# Shaping a minibinder for a DUF2442 protein

A lone histidine sat in a loop between two helical stretches of our target, a DUF2442 domain-containing protein from Comamonadaceae. The site also offered acidic side chains and a hydrophobic patch.

The target: MTAGQSTITAVTALADGVLQLTFADGETVRVDVKPIIGRHPTLRELADPAVFSRAAVGEWGGTVTWGADALELAADNLRARAAQ

The starting binder, 93 residues long: PSVKELAEAFRRVFSGPPSKEDYEALIKAARENGLEKLADALENILNTLPLEEVKEAFIEAFLKHRKEIREAFKKPGAYELYLKVLSSYPFNN

Predicted structure:
């Protein structure tokens, strides 16, 4: 058991580039990912609400994923970002 | 060469201010793990951009080649290393 690993059990895509995440310990957070999307051209398709709304929990809860394209964000980064 | 060395090389570049040697180690590790297109792209970036612009270009190259990189980590016991690479993105910087 490592203290640094975050496991996501649920994700909901909200409006305006926000993800709501529930972790295995029951904590629920909201994370604005617009700055990440705007920074990298490859991530720009996530700005489209039809794409963003398909956010899903990745394998074993380690990521949020947007399908087979392997557009993924790590649970640990999302949790750290939510803390501010 | 192993995927552990590749993961460590990614993390050194993504987590801190990288030296030129850190970039070169990542290029070498990528090539040794069969990621030839990625290694070629990274080498071109290192050879053509000012050093202070190289890190951001490497992050974009990682994203562009994400499927091949993920596939390189699809070995027994390697996926946790892949998650650590993903978590080393400087999204918060």
């Amino acid at each position: 058991m490592t203290a640094g690993q975050s496991t996501i059990t649920a994700v909901t895509a909200l409006a305006d580039g926000v993800l709501q995440l529930t972790f295995a310990d029951g904590e629920t957070v909201r994370v604005d990912v617009k700055p990440i999307i705007g920074r990298h051209p490859t991530l720009r398709e996530l700005a489209d609400p039809a794409v963003f709304s398909r956010a899903a929990v990745g394998e074993w809860g380690g990521t949020v994923t947007w399908g087979a394209d392997a557009l993924e964000l790590a649970a640990d980064n999302l949790r750290a970002r939510a803390a501010q | 060469p192993s995927v552990k060395e590749l993961a460590e090389a990614f993390r050194r570049v993504f987590s801190g201010p990288p030296s030129k040697e850190d970039y070169e180690a990542l290029i070498k590790a990528a090539r040794e793990n069969g990621l030839e297109k990625l290694a070629d792209a990274l080498e071109n970036i290192l050879n053509t951009l000012p050093l202070e612009e190289v890190k951001e270009a490497f992050i974009e190259a990682f994203l562009k080649h994400r499927k091949e990189i993920r596939e390189a980590f699809k070995k027994p016991g390697a996926y946790e290393l892949y998650l650590k690479v993903l978590s080393s993105y400087p999204f918060n910087n």

Every structure and outcome here was predicted by a model, and none was tested experimentally.

At the start, binder helix 4 ran past that histidine, target H40, and on to target E72. Helix 5 and the loop after it reached target N77. Each variant was built on the best design so far, the current lead, and all mutations were in the binder.

## 1. F10->Q, E60->D, R66->V

Binder F10 had no stable target contact, E60 hydrogen-bonded to target T42, and R66 to the backbone of target D69. Predicted affinity decreased sharply. The binder could not be placed reliably, leaving no way to single out a mutation.

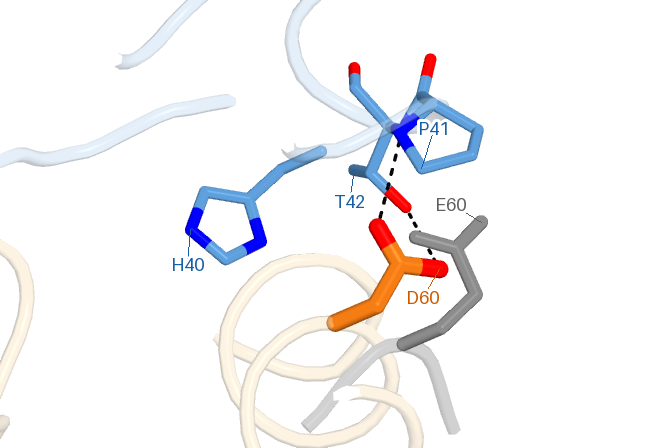
E60->D near target H40, P41 and T42, with the old side chain gray, the new one orange and target residues blue. Dashes in these pictures mark polar contacts in a single prediction; some don't hold up in repeat predictions, and the text doesn't count them.

## 2. S87->Y

In helix 5, S87 made a backbone hydrogen bond to target N77. The variant scored below the current lead. Tyrosine kept that bond and added packing against target D76 and N77, so the contacts did not explain the loss.

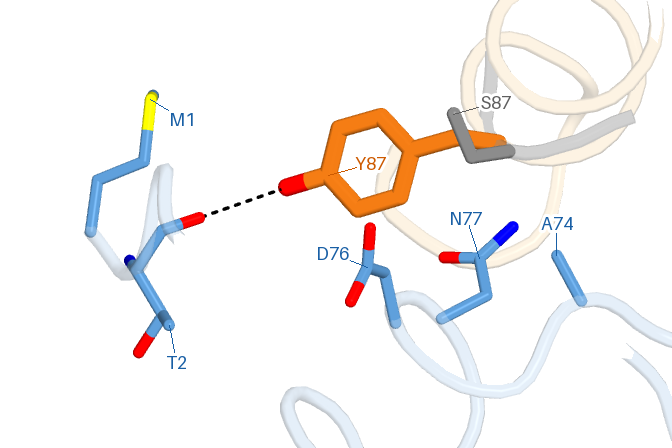
S87->Y near target A74, D76 and N77.

## 3. L63->M, Y79->R, S87->T

Binder L63 nestled against target H40, T42 and L43, while Y79 grazed target E59 and S87 bonded to target N77. The predicted effect was strongly negative, and no dependable complex emerged. Disturbing the leucine's fit was one possible cause.

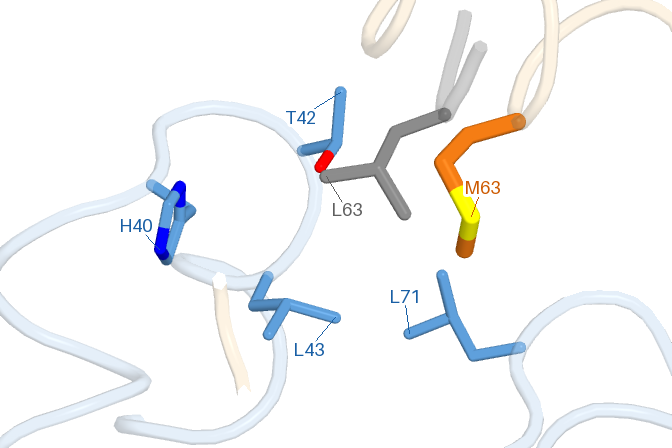
L63->M among target H40, T42, L43 and L71.

## 4. V85->L

V85, in helix 5, had no lasting contact with the target. The variant was predicted to bind worse. Leucine made none either, though binder Y89 now leaned on target H40. The cause remained unclear.

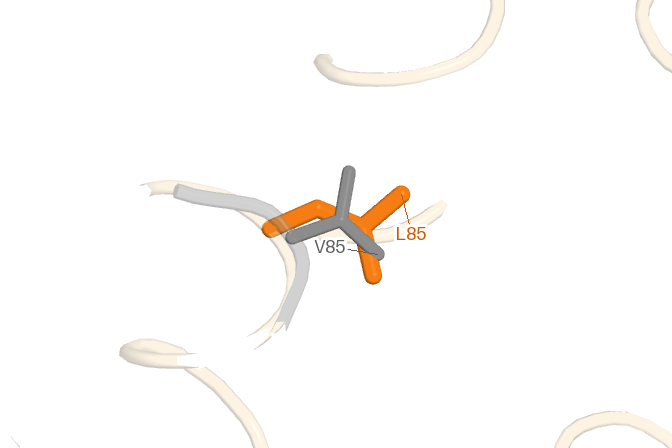
V85->L, with no target residue near enough to draw.

## 5. E60->R

Binder E60 rested on target P41 and hydrogen-bonded to both the backbone and side chain of target T42. Predicted affinity fell steeply, with no trustworthy placement. Backbone NH groups near the start of a helix favor hydrogen-bond acceptors, a role arginine probably could not fill.

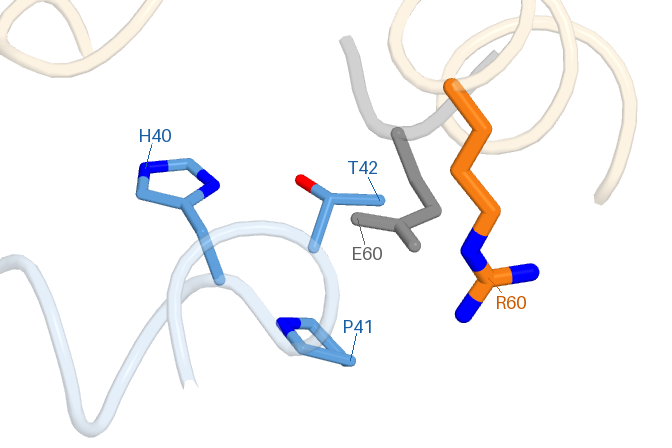
E60->R beside target H40, P41 and T42.

## 6. E60->D, R66->V, P76->A

In helix 4, E60 held target T42, R66 touched target D69, A70 and L71, and P76 had no steady partner. This variant scored above the current lead and replaced it.

The shorter D60 preserved the T42 bonds. V66 only brushed the target, but binder R70 took over the D69 backbone bond, and K74 gained a salt bridge to target E59. That rearrangement may have helped. Two of these mutations had appeared in variant 1, so their companions evidently mattered.

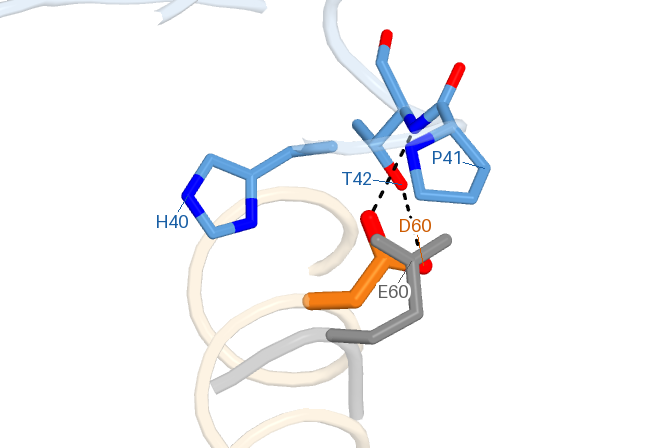
E60->D beside target H40, P41 and T42.

## 7. D60->G, R70->Y, Y89->I

Binder D60 bonded to target T42, R70 paired with target E72, and Y89 engaged target H40. Predicted affinity decreased. Glycine retained only a backbone bond, and the E72 salt bridge vanished. New bonds from Y70 to target E59 and from the I89 backbone to target N77 apparently did not compensate.

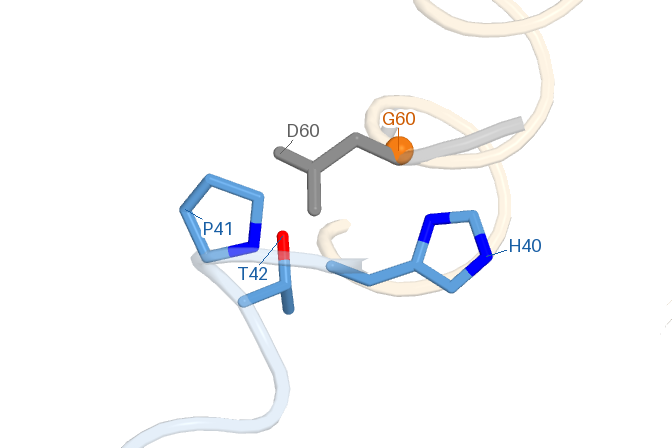
D60->G next to target H40, P41 and T42.

## 8. D60->K

Binder D60 lay against target P41 and hydrogen-bonded to T42. With lysine there, the design was predicted to bind far worse and had no convincing position. As with arginine, replacing an acceptor with a positive charge probably broke the T42 bonds.

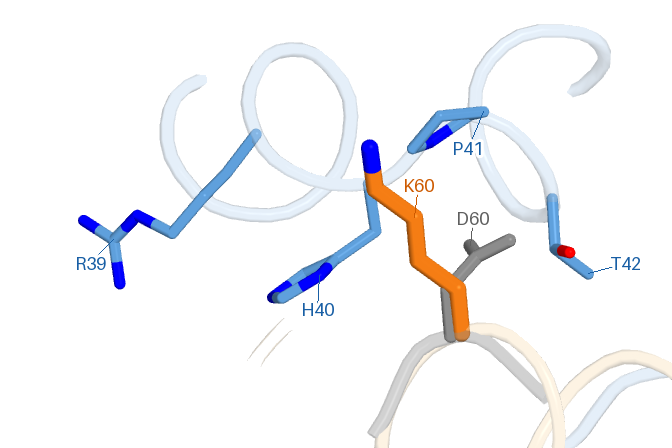
D60->K laid onto the earlier design's pose, near target R39, H40, P41 and T42.

## 9. D60->F, K67->W, N93->V

Binder D60 held target T42, K67 skimmed target A68 and D69, and N93 lacked a regular partner. The variant scored far below the current lead. Its placement was uncertain; losing the carboxylate was a plausible cause, though not isolated here.

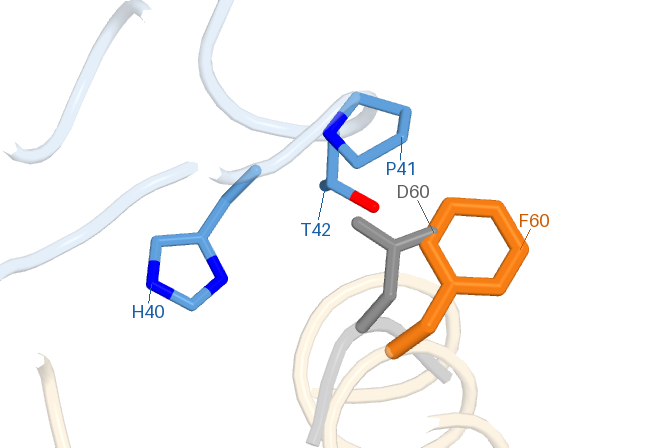
D60->F near target H40, P41 and T42.

## 10. R70->E, Y79->H, S87->V

Binder R70 bridged to target E72, Y79 rested on target E59 and W60, and S87 bonded to target N77. Predicted affinity decreased greatly, leaving no reliable complex. Binder E70 may have been repelled by target D69 and E72, although the other mutations could have contributed.

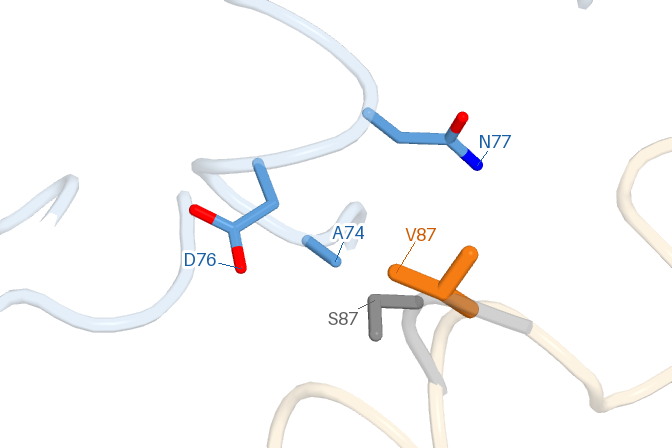
S87->V near target A74, D76 and N77.

## 11. E21->K, D40->N, L83->K

E21 and D40, in binder helices 2 and 3, had no stable target contacts, while L83 sat against target G62. The predicted effect was positive, making this the current lead. K83 scarcely reached G62, and binder D60 added packing on target T42. All three mutations raised the net charge, which perhaps suited the acidic site.

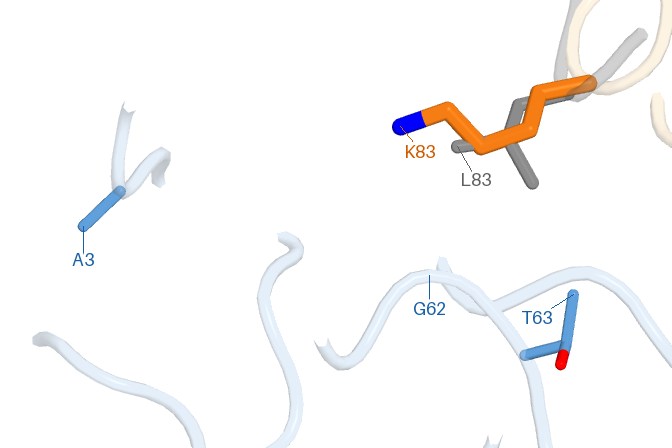
L83->K near target A3, G62 and T63.

## 12. N93->Q

The binder's last residue, N93, now made a backbone hydrogen bond to target R39. Lengthening it decreased predicted affinity. Glutamine only grazed R39, so the lost bond may have mattered in this background.

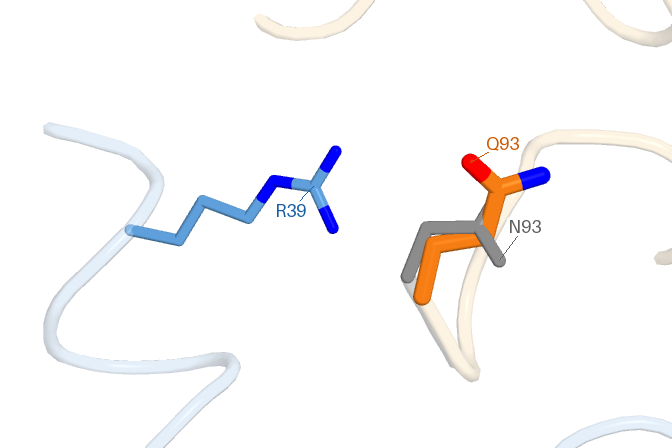
N93->Q beside target R39.

## 13. D60->E, R70->K, L86->Y

Binder D60 held target T42, R70 engaged target D69 and E72, and L86 covered target E72 and A74. The variant was predicted to bind much worse. Each replacement made polar contacts, but binder I59 left target H40, and F91 left target I36 and R81. The new bonds may have come at the expense of packing.

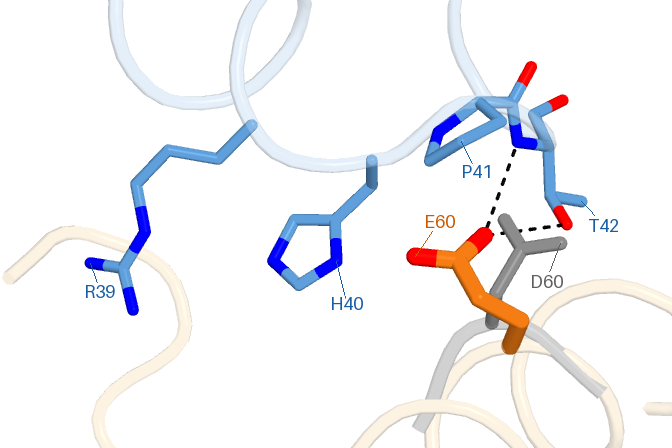
D60->E near target R39, H40, P41 and T42.

## 14. F10->Q, K83->L, N93->Q

Binder F10, in helix 1, had no steady target partner, K83 brushed target G62, and N93 bonded to target R39. Predicted affinity increased, and all three mutations were carried forward.

The restored leucine lay against G62 again, and binder Y89 gained a backbone bond to target N77. Better packing could have offset the lost R39 bond, but no mutation was isolated. Notice that both glutamines had appeared in losing variants.

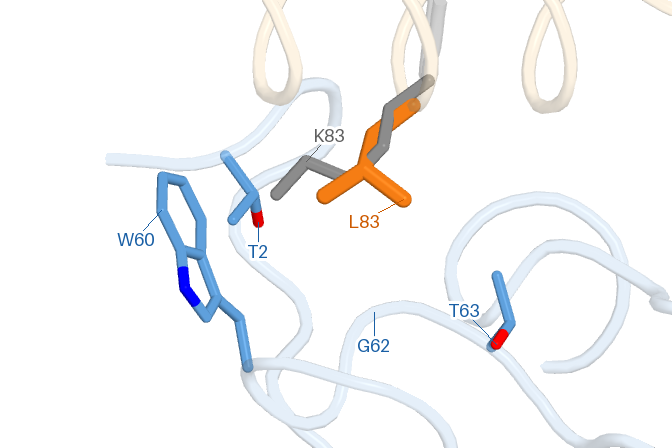
K83->L near target T2, W60, G62 and T63.

## 15. P90->L

In the binder's terminal loop, P90 made only glancing contact with target R39. The predicted effect was strongly negative. Leucine settled on target H40, while binder F91 lost target H40 and L73, and Y89 lost its bond to target N77. Proline's rigidity had probably organized the loop.

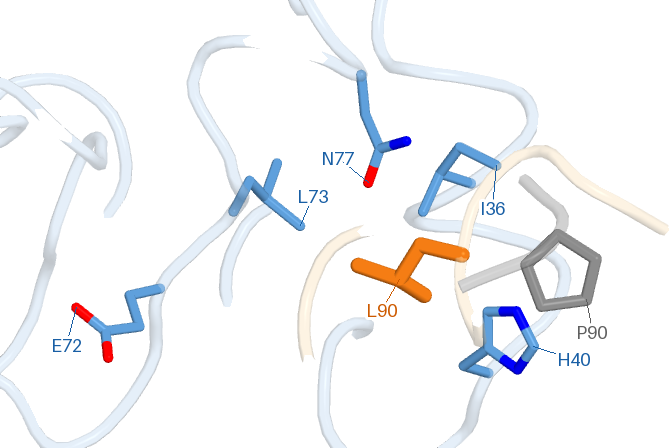
P90->L among target I36, H40, L73 and N77.

## 16. S88->L

S88, at the end of binder helix 5, hardly touched target N77. The variant was predicted to bind better and became the current lead. Leucine also just brushed N77, but binder P90 now met target I36 and L73, and V66 met target E72, while F91 gave up some contacts. The benefit seemed indirect, perhaps from a steadier helix end.

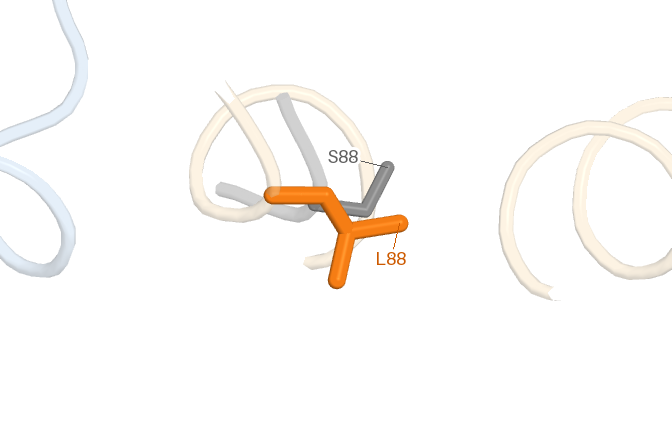
S88->L, with no target residue within drawing range.

## 17. E56->Q, L63->V, F91->E

Binder E56 touched target R39, and L63 sat against target H40, T42 and L43. F91 occupied the hydrophobic patch of target V31, V33, I36 and L78. The variant scored far below the current lead.

The binder shifted: Q56 lost contact, V63 kept only T42, and E91 moved to H40, T42 and L43. A charge probably could not replace the aromatic ring in that patch, though three mutations changed together.

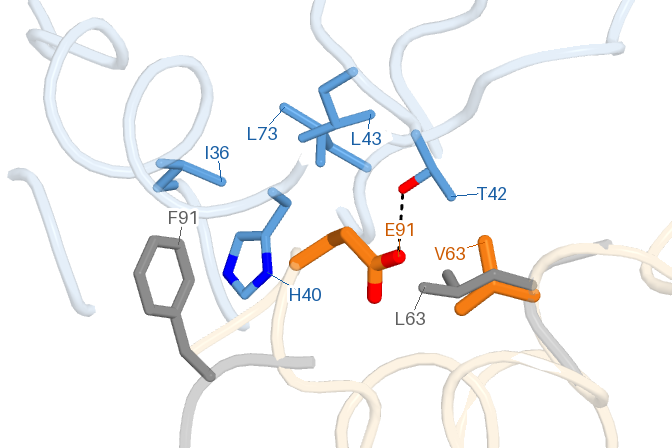
F91->E and L63->V near target I36, H40, T42, L43 and L73, with the old binder laid onto the new pose.

## 18. K74->A

Binder K74 formed a salt bridge with target E59. Predicted affinity was essentially unchanged, and the current lead stayed. Alanine lost the bridge, suggesting that it contributed little, as is common for solvent-exposed charge pairs.

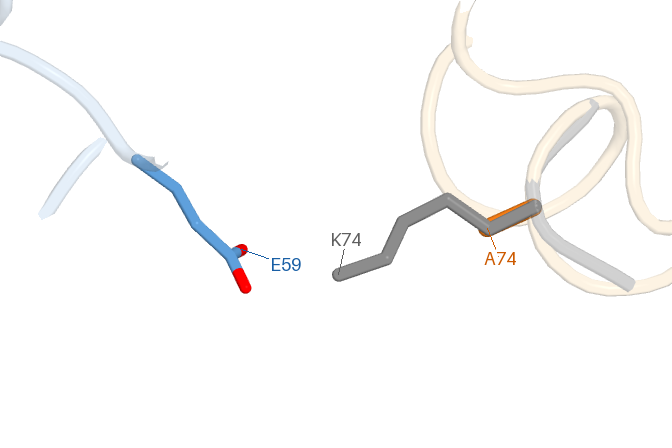
K74->A beside target E59.

## What the target asked of a binder

Variant 16 was the overall best, predicted to bind far better than the start. It carried F10->Q, E21->K, D40->N, E60->D, R66->V, P76->A, S88->L and N93->Q.

Its sequence: PSVKELAEAQRRVFSGPPSKKDYEALIKAARENGLEKLANALENILNTLPLEEVKEAFIDAFLKHVKEIREAFKKAGAYELYLKVLSLYPFNQ

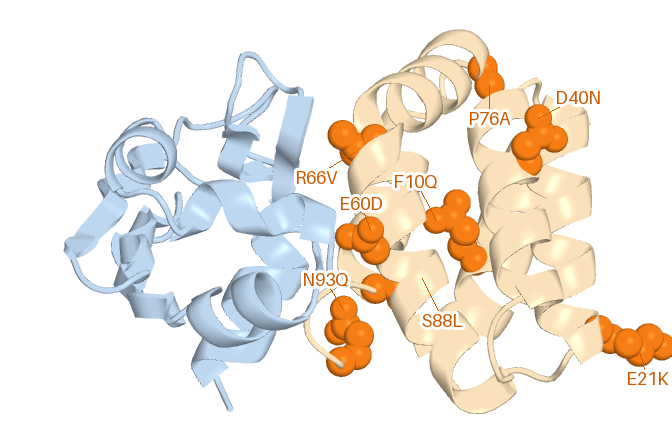
The final complex, with the target pale blue, the binder pale orange and side chains that differ from the start as orange spheres.

Along binder helix 4, the predictions favored a carboxylate at position 60 to bond with target T42. They also appeared to favor leucine at 63 against target H40 and L43, and arginine at 70 facing target D69 and E72. Further along, the best design placed L86 on target E72 and A74, and the aromatic F91 in the hydrophobic patch, with P90 shaping a loop whose backbone bonded to target N77. Evidence for binder positions 63, 70, 86 and 91 came only from combined mutations.

The predictions disfavored a positive charge at binder position 60, tyrosine at 87, leucine at 90 and probably a charge at 91. Overall, they favored preserving both the polar grip on target T42 and the loop's hydrophobic fit over simply adding contacts.